Mutating a nanobody against acyl carrier protein

The target is acyl carrier protein from Pseudomonadota.

Target sequence: MSESDRLVPKLVSLLEDFTQDWDRDSEAPMTRDTKLLADLGFESIDIIQLLVAIEQDITHKKVPFDQLLMSKGRYVDDLSIGQIADFLAQHTA

Starting nanobody sequence: DVQLVESGGGLVQPGGSLRLSCAASESISDIRFLAWYRQGPGEQRELVAVILEGGITLYADSVKGRFTISRDNAKNMVYLLMSNLRPEDTAVYYCNRVDGGPWGQGTQVTVSS

This is the structural model for those sequences.
């Protein structure tokens, strides 16, 4: 089991807490393919609060999140749980 | 602790502009997430704009296209340029680190005719 695969459940748990009071359809479980803006109803600025929460609760160290938010020379339009997990695995091992 | 002091607030008419300043007591070059927050009467403090160490900026939907956050690491300053101001922008504005830190006194912005 890859480090990225081990991170997905942790991210799902954090996101469930983060969004527990949001008006969203939670019938489908969160997966690696779940997108923050499109599927979970994040505003762009909510991403920053999530990233701080990830450092506090999951990695317990600074992560270069500017590299996550700026992929392939441009700002990302959205992020999936899997993209976050893969990125964290690369920067926490 | 970095002390952050807000200034530049005032009374302005709807449609007007203001530039808020945030002076840091020491270098901000290594602070990854600097932000402006605001708090209206009886409301919770809300995050309105963030600038990352690498220069990426993010905005609340309510201010997107009207507000611009910037930082000048050489002067240890963070700025918020507010344009096309509306009465609902009336609040005390605060500058702080997103990952925690002491709150300043804030600077009052009042948008009224």
């Amino acid at each position: 089991m890859s480090e990225s695969d081990r991170l997905v459940p942790k991210l799902v748990s954090l996101l469930e807490d983060f969004t527990q009071d949001w008006d969203r359809d939670s019938e489908a479980p969160m997966t690696r393919d779940t997108k923050l803006l499109a599927d979970l109803g994040f505003e762009s600025i909510d991403i920053i609060q999530l990233l701080v929460a990830i450092e506090q609760d999951i990695t317990h160290k600074k992560v270069p999140f500017d590299q996550l938010l700026m992929s392939k020379g441009r700002y990302v339009d959205d992020l999936s749980i899997g993209q976050i997990a893969d990125f964290l695995a690369q920067h926490t091992a | 602790d970095v002390q952050l002091v807000e200034s530049g607030g005032g009374l302005v008419q709807p449609g007007g502009s203001l530039r808020l300043s945030c002076a840091a007591s020491e270098s901000i070059s290594d602070i990854r997430f600097l932000a402006w927050y605001r708090q209206g009467p009886g409301e919770q403090r809300e995050l309105v704009a963030v600038i990352l160490e690498g220069g990426i900026t993010l905005y609340a939907d309510s201010v997107k296209g009207r507000f611009t956050i910037s930082r000048d690491n050489a002067k240890n300053m963070v700025y918020l340029l507010m344009s096309n101001l509306r009465p609902e922008d009336t609040a005390v504005y605060y500058c702080n680190r997103v990952d925690g830190g002491p709150w300043g006194q804030g600077t009052q912005v009042t948008v009224s005719s």

Every structure and every effect on binding described here is a computed prediction, not a measurement.

The first step is L58->R, in the nanobody's CDR2 loop (numbering is sequential along each chain). Should this mutation be adopted, the target is predicted to be held far more weakly. The leucine rests against the target's I45 and I48, two hydrophobic helix residues, whereas the arginine variant cannot be placed on the target with any certainty. A charge is probably unwelcome on so oily a surface, and L58 stays.

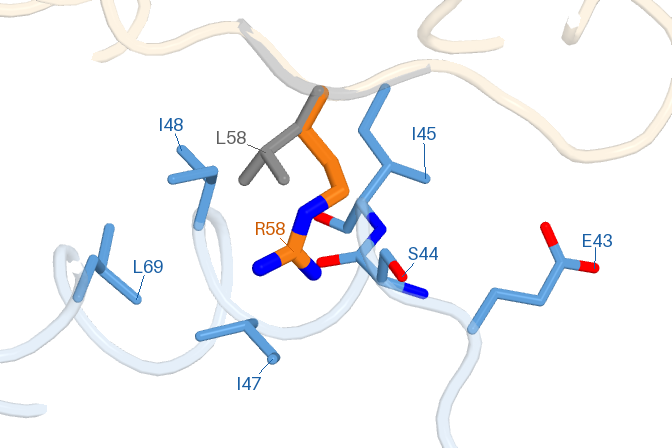
L58->R laid onto the starting pose near the target's I45 and I48, with the old side chain in gray, the new one in orange and target residues in blue. In every panel, a dashed line is a polar contact in that particular model; the text follows the consensus of the predictions, so the two can differ.

For the G54->S variant, also in CDR2, predicted binding improves. The glycine has no lasting contact with the target, while the serine just grazes the target's D66. So light a touch hardly explains the gain, though replacing a flexible glycine may also steady the loop. This becomes the best design so far.

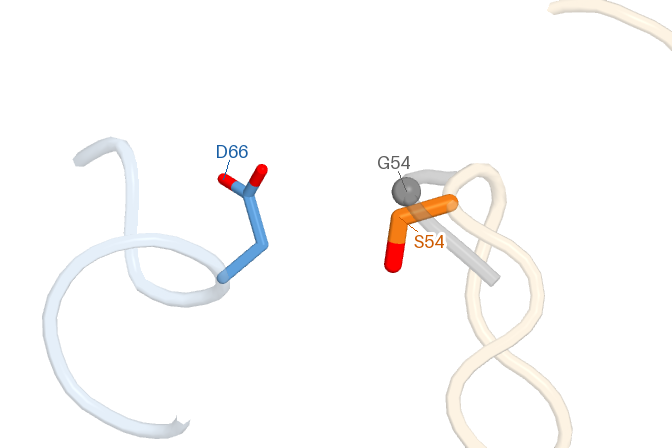
G54->S beside the target's D66.

Following L58->I and Y59->R together, the modelled complex shows essentially unchanged binding. Isoleucine keeps the contacts with the target's I45 and I48 and adds S44, while position 59 only skims the target with either side chain. Elsewhere, the binder's A60 and D99 gain contacts, but its R97 comes near the target's similarly charged K62. Neither mutation is kept.

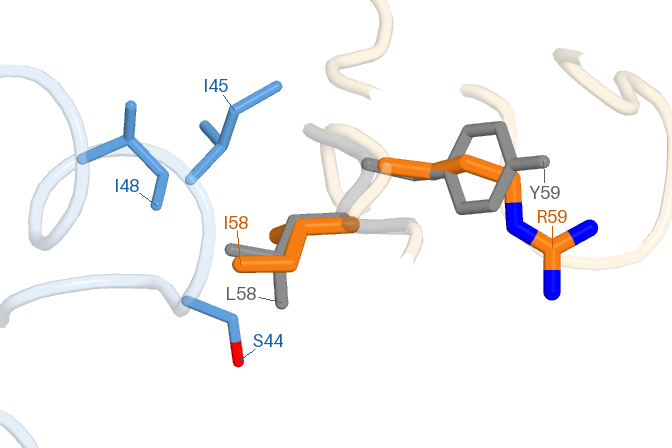
L58->I and Y59->R with the target's S44, I45 and I48.

Should E53->Q and L58->F be adopted, the target is expected to be held more tightly. Position 53 makes no consistent contact before or after. The phenylalanine covers the target's I45 and I48 as leucine does, and also reaches S44 and L69. That wider hydrophobic footprint is the likelier cause, but this step cannot separate the two mutations. Both are carried forward.

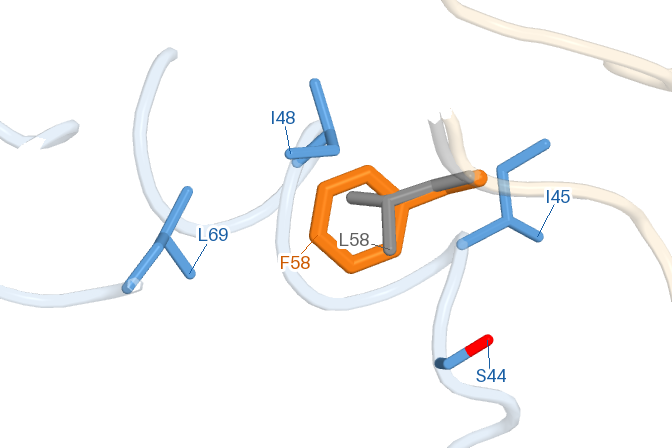
L58->F among the target's S44, I45, I48 and L69.

For the I56->T variant in CDR2, computed binding stays about the same. Isoleucine lies against the target's loop residues M70 and Y75. Threonine gives up M70 but forms a hydrogen bond to Y75, and the binder's F58 slips off the target's L69. The new bond may roughly repay the lost packing, and I56 remains.

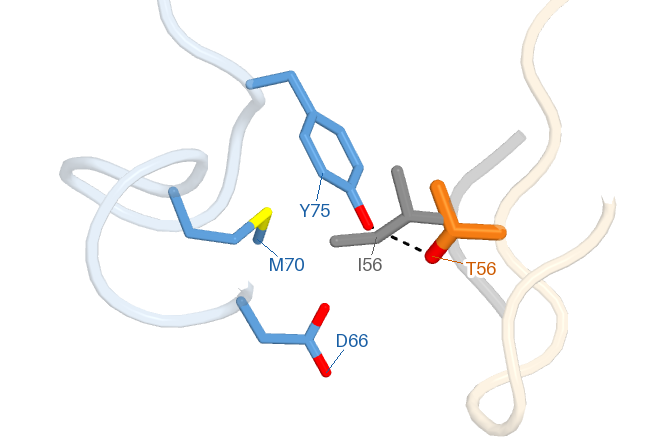
I56->T near the target's D66, M70 and Y75.

Following R32->E in CDR1, the complex shows improved predicted binding. Arginine forms a salt bridge with the target's E55 and a hydrogen bond to the backbone of V63, but it also presses against the positive K62. Glutamate loses both bonds and sits near the negative E55, which looks like a poor trade. However, the binder's D30 gains a backbone hydrogen bond to K62, and its S54 and I56 settle against the target's D66. These contacts, with less repulsion at K62, may outweigh the losses. E32 joins the best design so far.

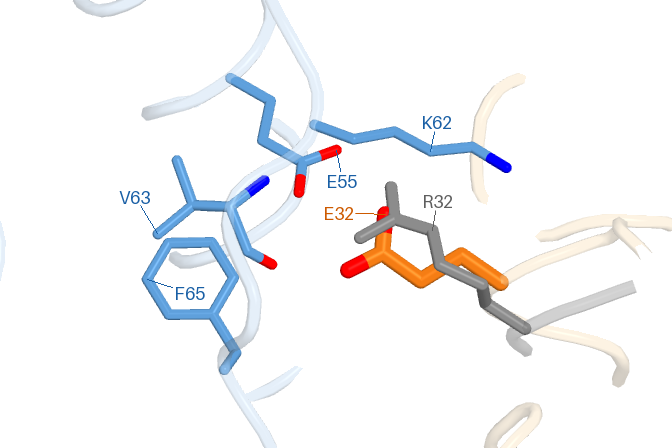
R32->E with the target's E55, K62 and V63.

Should F33->I in CDR1 and I56->M be adopted together, the predicted hold on the target becomes much weaker. F33 touches the target's I48 and V52, but isoleucine reaches only I48. Methionine keeps the partners of I56, namely the target's D66, M70 and Y75. The binder's D30, S54 and F58 also lose contacts. Removing the ring at 33 is a plausible cause, though neither mutation is tested alone, and both are dropped.

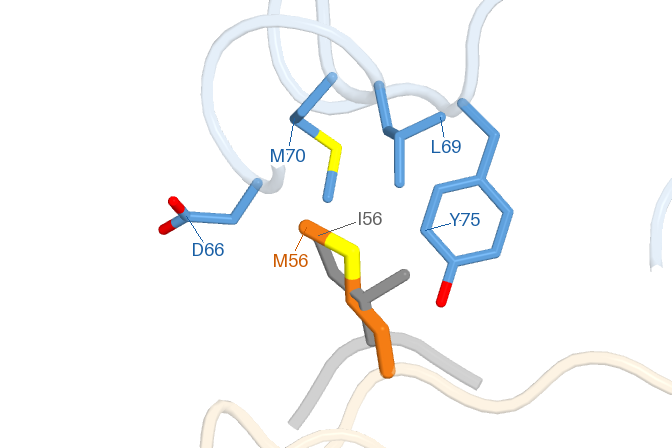
I56->M beside the target's D66, L69, M70 and Y75.

For the L52->M variant in CDR2, binding is predicted to remain much as it is. Leucine only brushes the target's I48 and L69, while the longer methionine lies against F65, D66 and L69. The contacts do not explain why this extra packing brings no benefit. L52 stays.

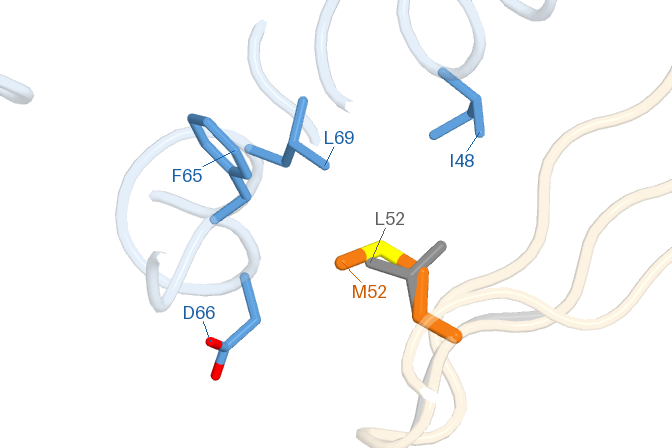
L52->M with the target's I48, F65, D66 and L69.

Following I56->L, the modelled complex shows improved binding. Leucine retains the target's D66, M70 and Y75 and adds L69, although the binder's V98 in CDR3 loses touch with the target's I48. The two side chains are the same size, but leucine branches farther from the backbone, which may put its bulk where this hydrophobic patch can use it. The mutation is kept.

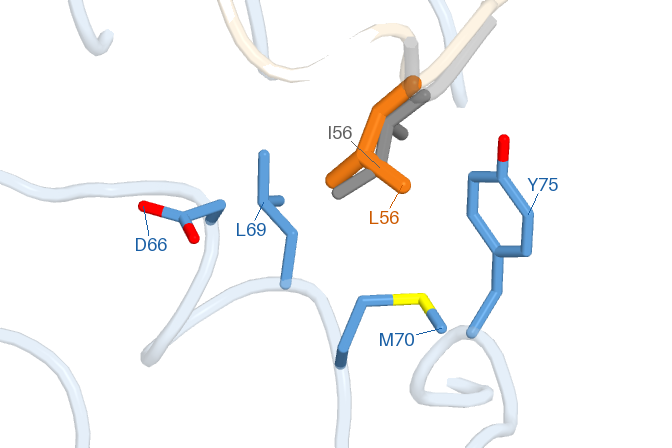
I56->L among the target's D66, L69, M70 and Y75.

Should F58->N be adopted, the target is expected to be held far more loosely. By now the ring touches the target's S44, I45, I48, L69 and Y75. Asparagine forms hydrogen bonds to S44 and Y75 but leaves I45, I48 and L69, and the binder's T57 and K64 lose their own hydrogen bonds to Y75 and S44. Polar bonds seem a poor substitute for hydrophobic packing here, and F58 stays.

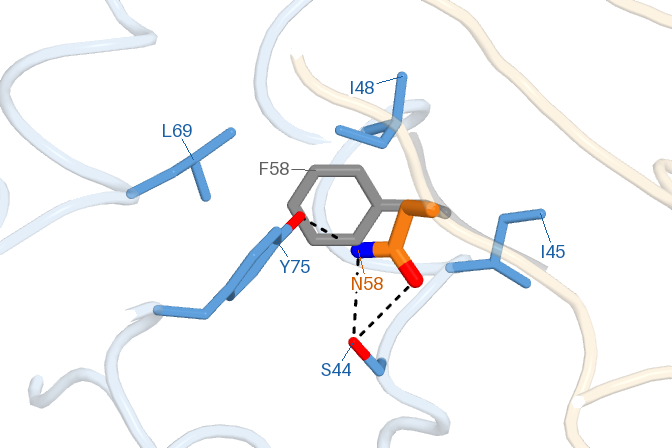
F58->N with the target's S44, I45, I48, L69 and Y75.

For the D30->V variant in CDR1, predicted binding is about the same. Both residues make a backbone hydrogen bond to the target's K62. That bond apparently has little need of the side chain, which would explain why a charged residue can give way to a hydrophobic one. D30 is retained.

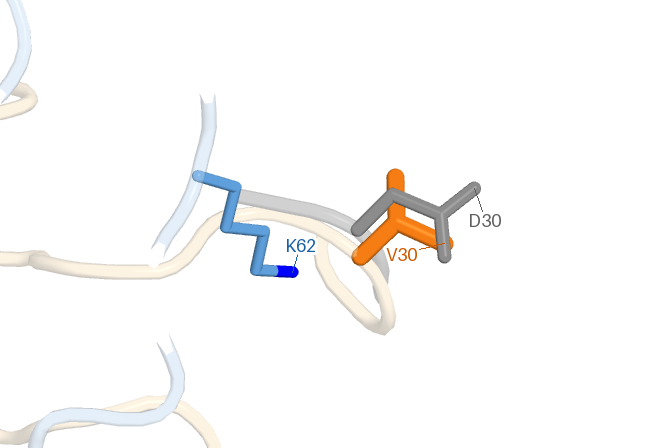
D30->V next to the target's K62.

Following L56->V, the complex shows greatly impaired computed binding. Valine still meets the target's M70 and Y75 but falls short of D66 and L69, and the binder's V98 regaining I48 does not make up for it. Lost reach is the likely reason. The similarly sized threonine is tolerated, but it offers a hydrogen bond and is compared with isoleucine rather than leucine. L56 stays.

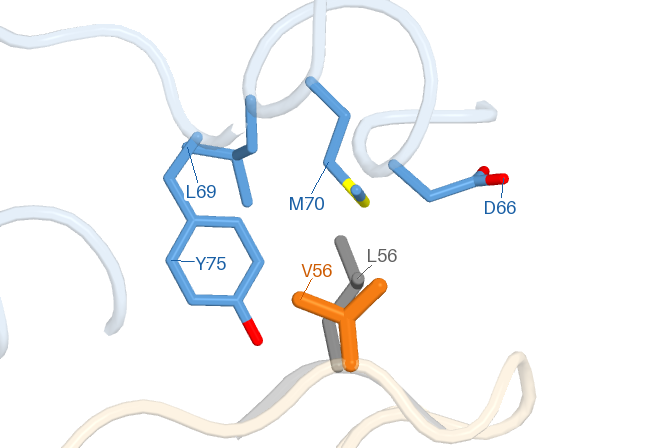
L56->V near the target's D66, L69, M70 and Y75.

Should S54->A be adopted, the target is predicted to be held about equally tightly. Alanine sits against the target's D66 just as serine does. This suggests that serine's advantage over glycine comes from having a small side chain at all, rather than from its hydroxyl. The design keeps S54.

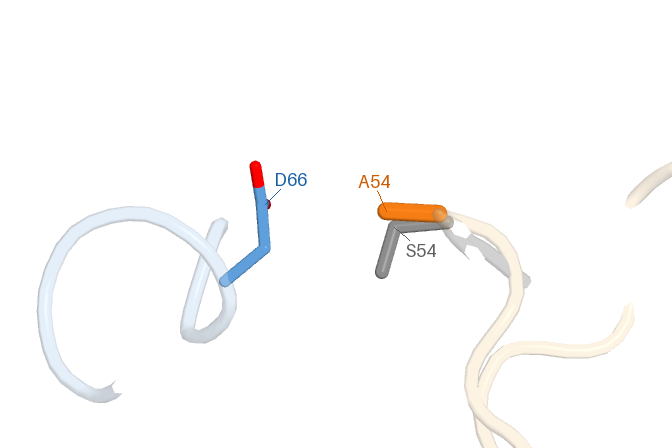
S54->A beside the target's D66.

For the variant with both F33->Y and V50->F, modelled binding deteriorates sharply. Tyrosine keeps the target's V52 and gains a hydrogen bond to E55, but leaves I48. In CDR2, V50 touches the target's I45 and I48, while the bulkier phenylalanine touches only I48. The binder's F58 also loses I45, and its K64 loses the bond to S44. Added bulk may be lifting the binder off the helix, though the blame cannot be assigned to either mutation. Neither is kept.

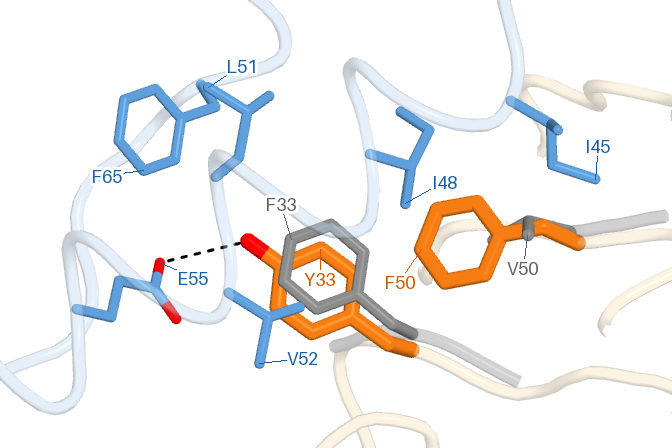
F33->Y and V50->F with the target's I45, I48, V52 and E55.

Following Y59->L in CDR2, the complex shows little change in predicted binding. Either side chain makes only glancing contact with the target's S44 and I45. As with the earlier arginine, position 59 appears too peripheral to matter much, and Y59 remains.

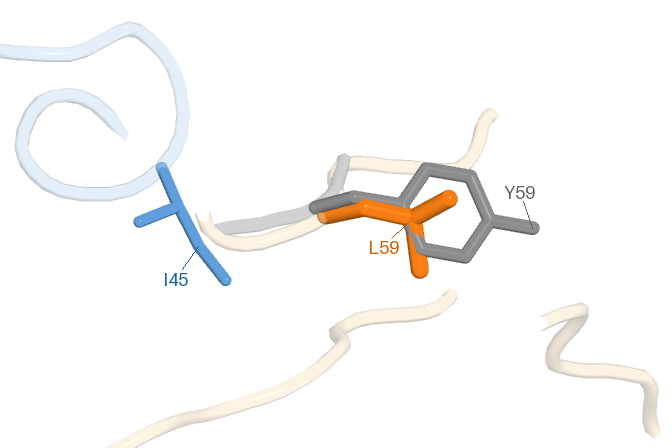
Y59->L near the target's I45.

Should F58->W be adopted, the target is expected to be held much more weakly. Phenylalanine fits among the target's S44, I45, I48, L69 and Y75, but the tryptophan variant has no reliable bound arrangement from which to read contacts. Since tryptophan is also aromatic and hydrophobic, its double ring may simply be too large. It is set aside.

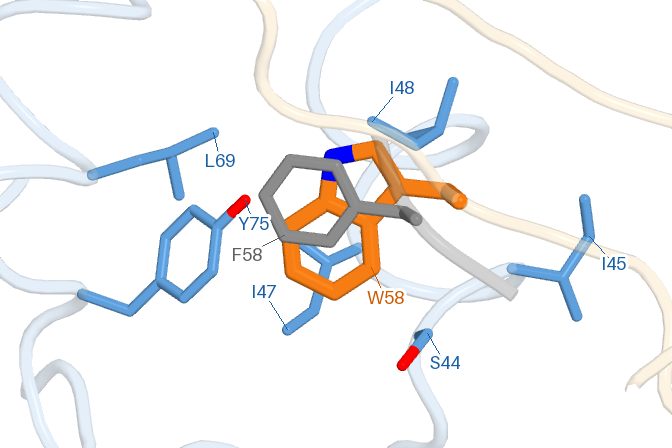
F58->W with the target's S44, I45, I48, L69 and Y75.

For the V50->M variant, computed binding falls steeply. Methionine keeps valine's contact with the target's I48 but loses I45, and the binder's framework residue D61 loses its packing and backbone hydrogen bond with the target's E43. Phenylalanine at 50 also loses I45, so this spot seems to have room only for a compact side chain. V50 stays.

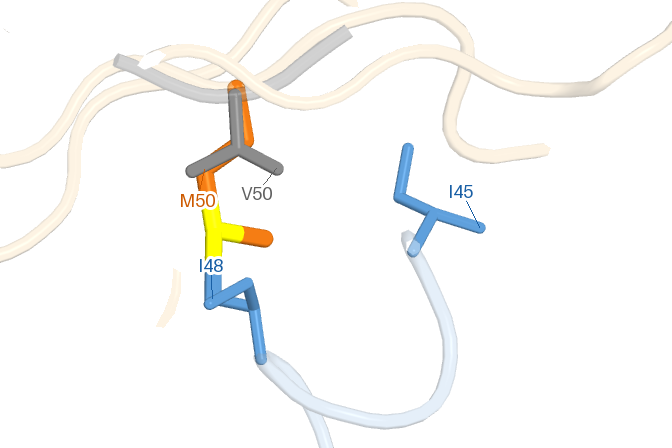
V50->M beside the target's I45 and I48.

Following D30->S, the modelled complex shows roughly unchanged binding. Serine preserves the backbone hydrogen bond to the target's K62, as valine does, again suggesting that the side chain matters little here. The mutation is not carried forward.

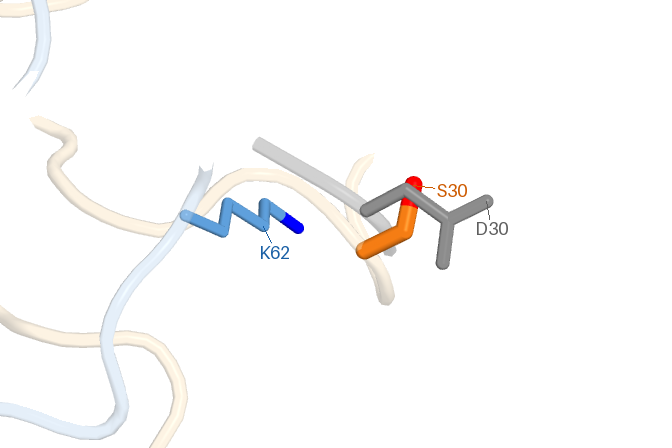
D30->S next to the target's K62.

The best design overall carries R32->E, E53->Q, G54->S, I56->L and L58->F, and it is predicted to bind far better than the starting nanobody, with a confidently modelled interface.

Final sequence: DVQLVESGGGLVQPGGSLRLSCAASESISDIEFLAWYRQGPGEQRELVAVILQSGLTFYADSVKGRFTISRDNAKNMVYLLMSNLRPEDTAVYYCNRVDGGPWGQGTQVTVSS

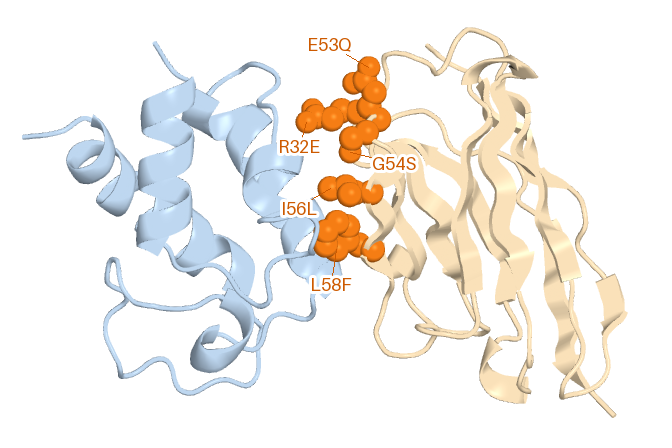
The whole final complex, with the target in pale blue, the binder in pale orange and the side chains that differ from the start as orange spheres.

The predictions favor a binder that covers the target's hydrophobic I45, I48 and V52, and the neighboring L69, M70 and Y75, with side chains of closely matched size. Binder position 58 spans both patches and does best in designs with phenylalanine. Position 56 favors leucine, which reaches L69, and position 50 favors a compact valine. Phenylalanine at 33 looks worth keeping, although it is only ever changed alongside another residue. The binder's L47 and V98, never mutated, complete the cover of the helix.

Around that core, the predictions prefer glutamate to arginine at 32, near the target's K62, and serine or alanine to glycine at 54, beside the target's D66. The binder's D30, T57, D61 and K64 supply hydrogen bonds, and positions 30 and 59 tolerate quite different side chains. The changes to avoid are a charged, polar or oversized residue at 58, extra bulk at 50 and shortening 56 to valine. In the hydrophobic center of this site, the predictions favor a snug fit over new hydrogen bonds gained at its expense.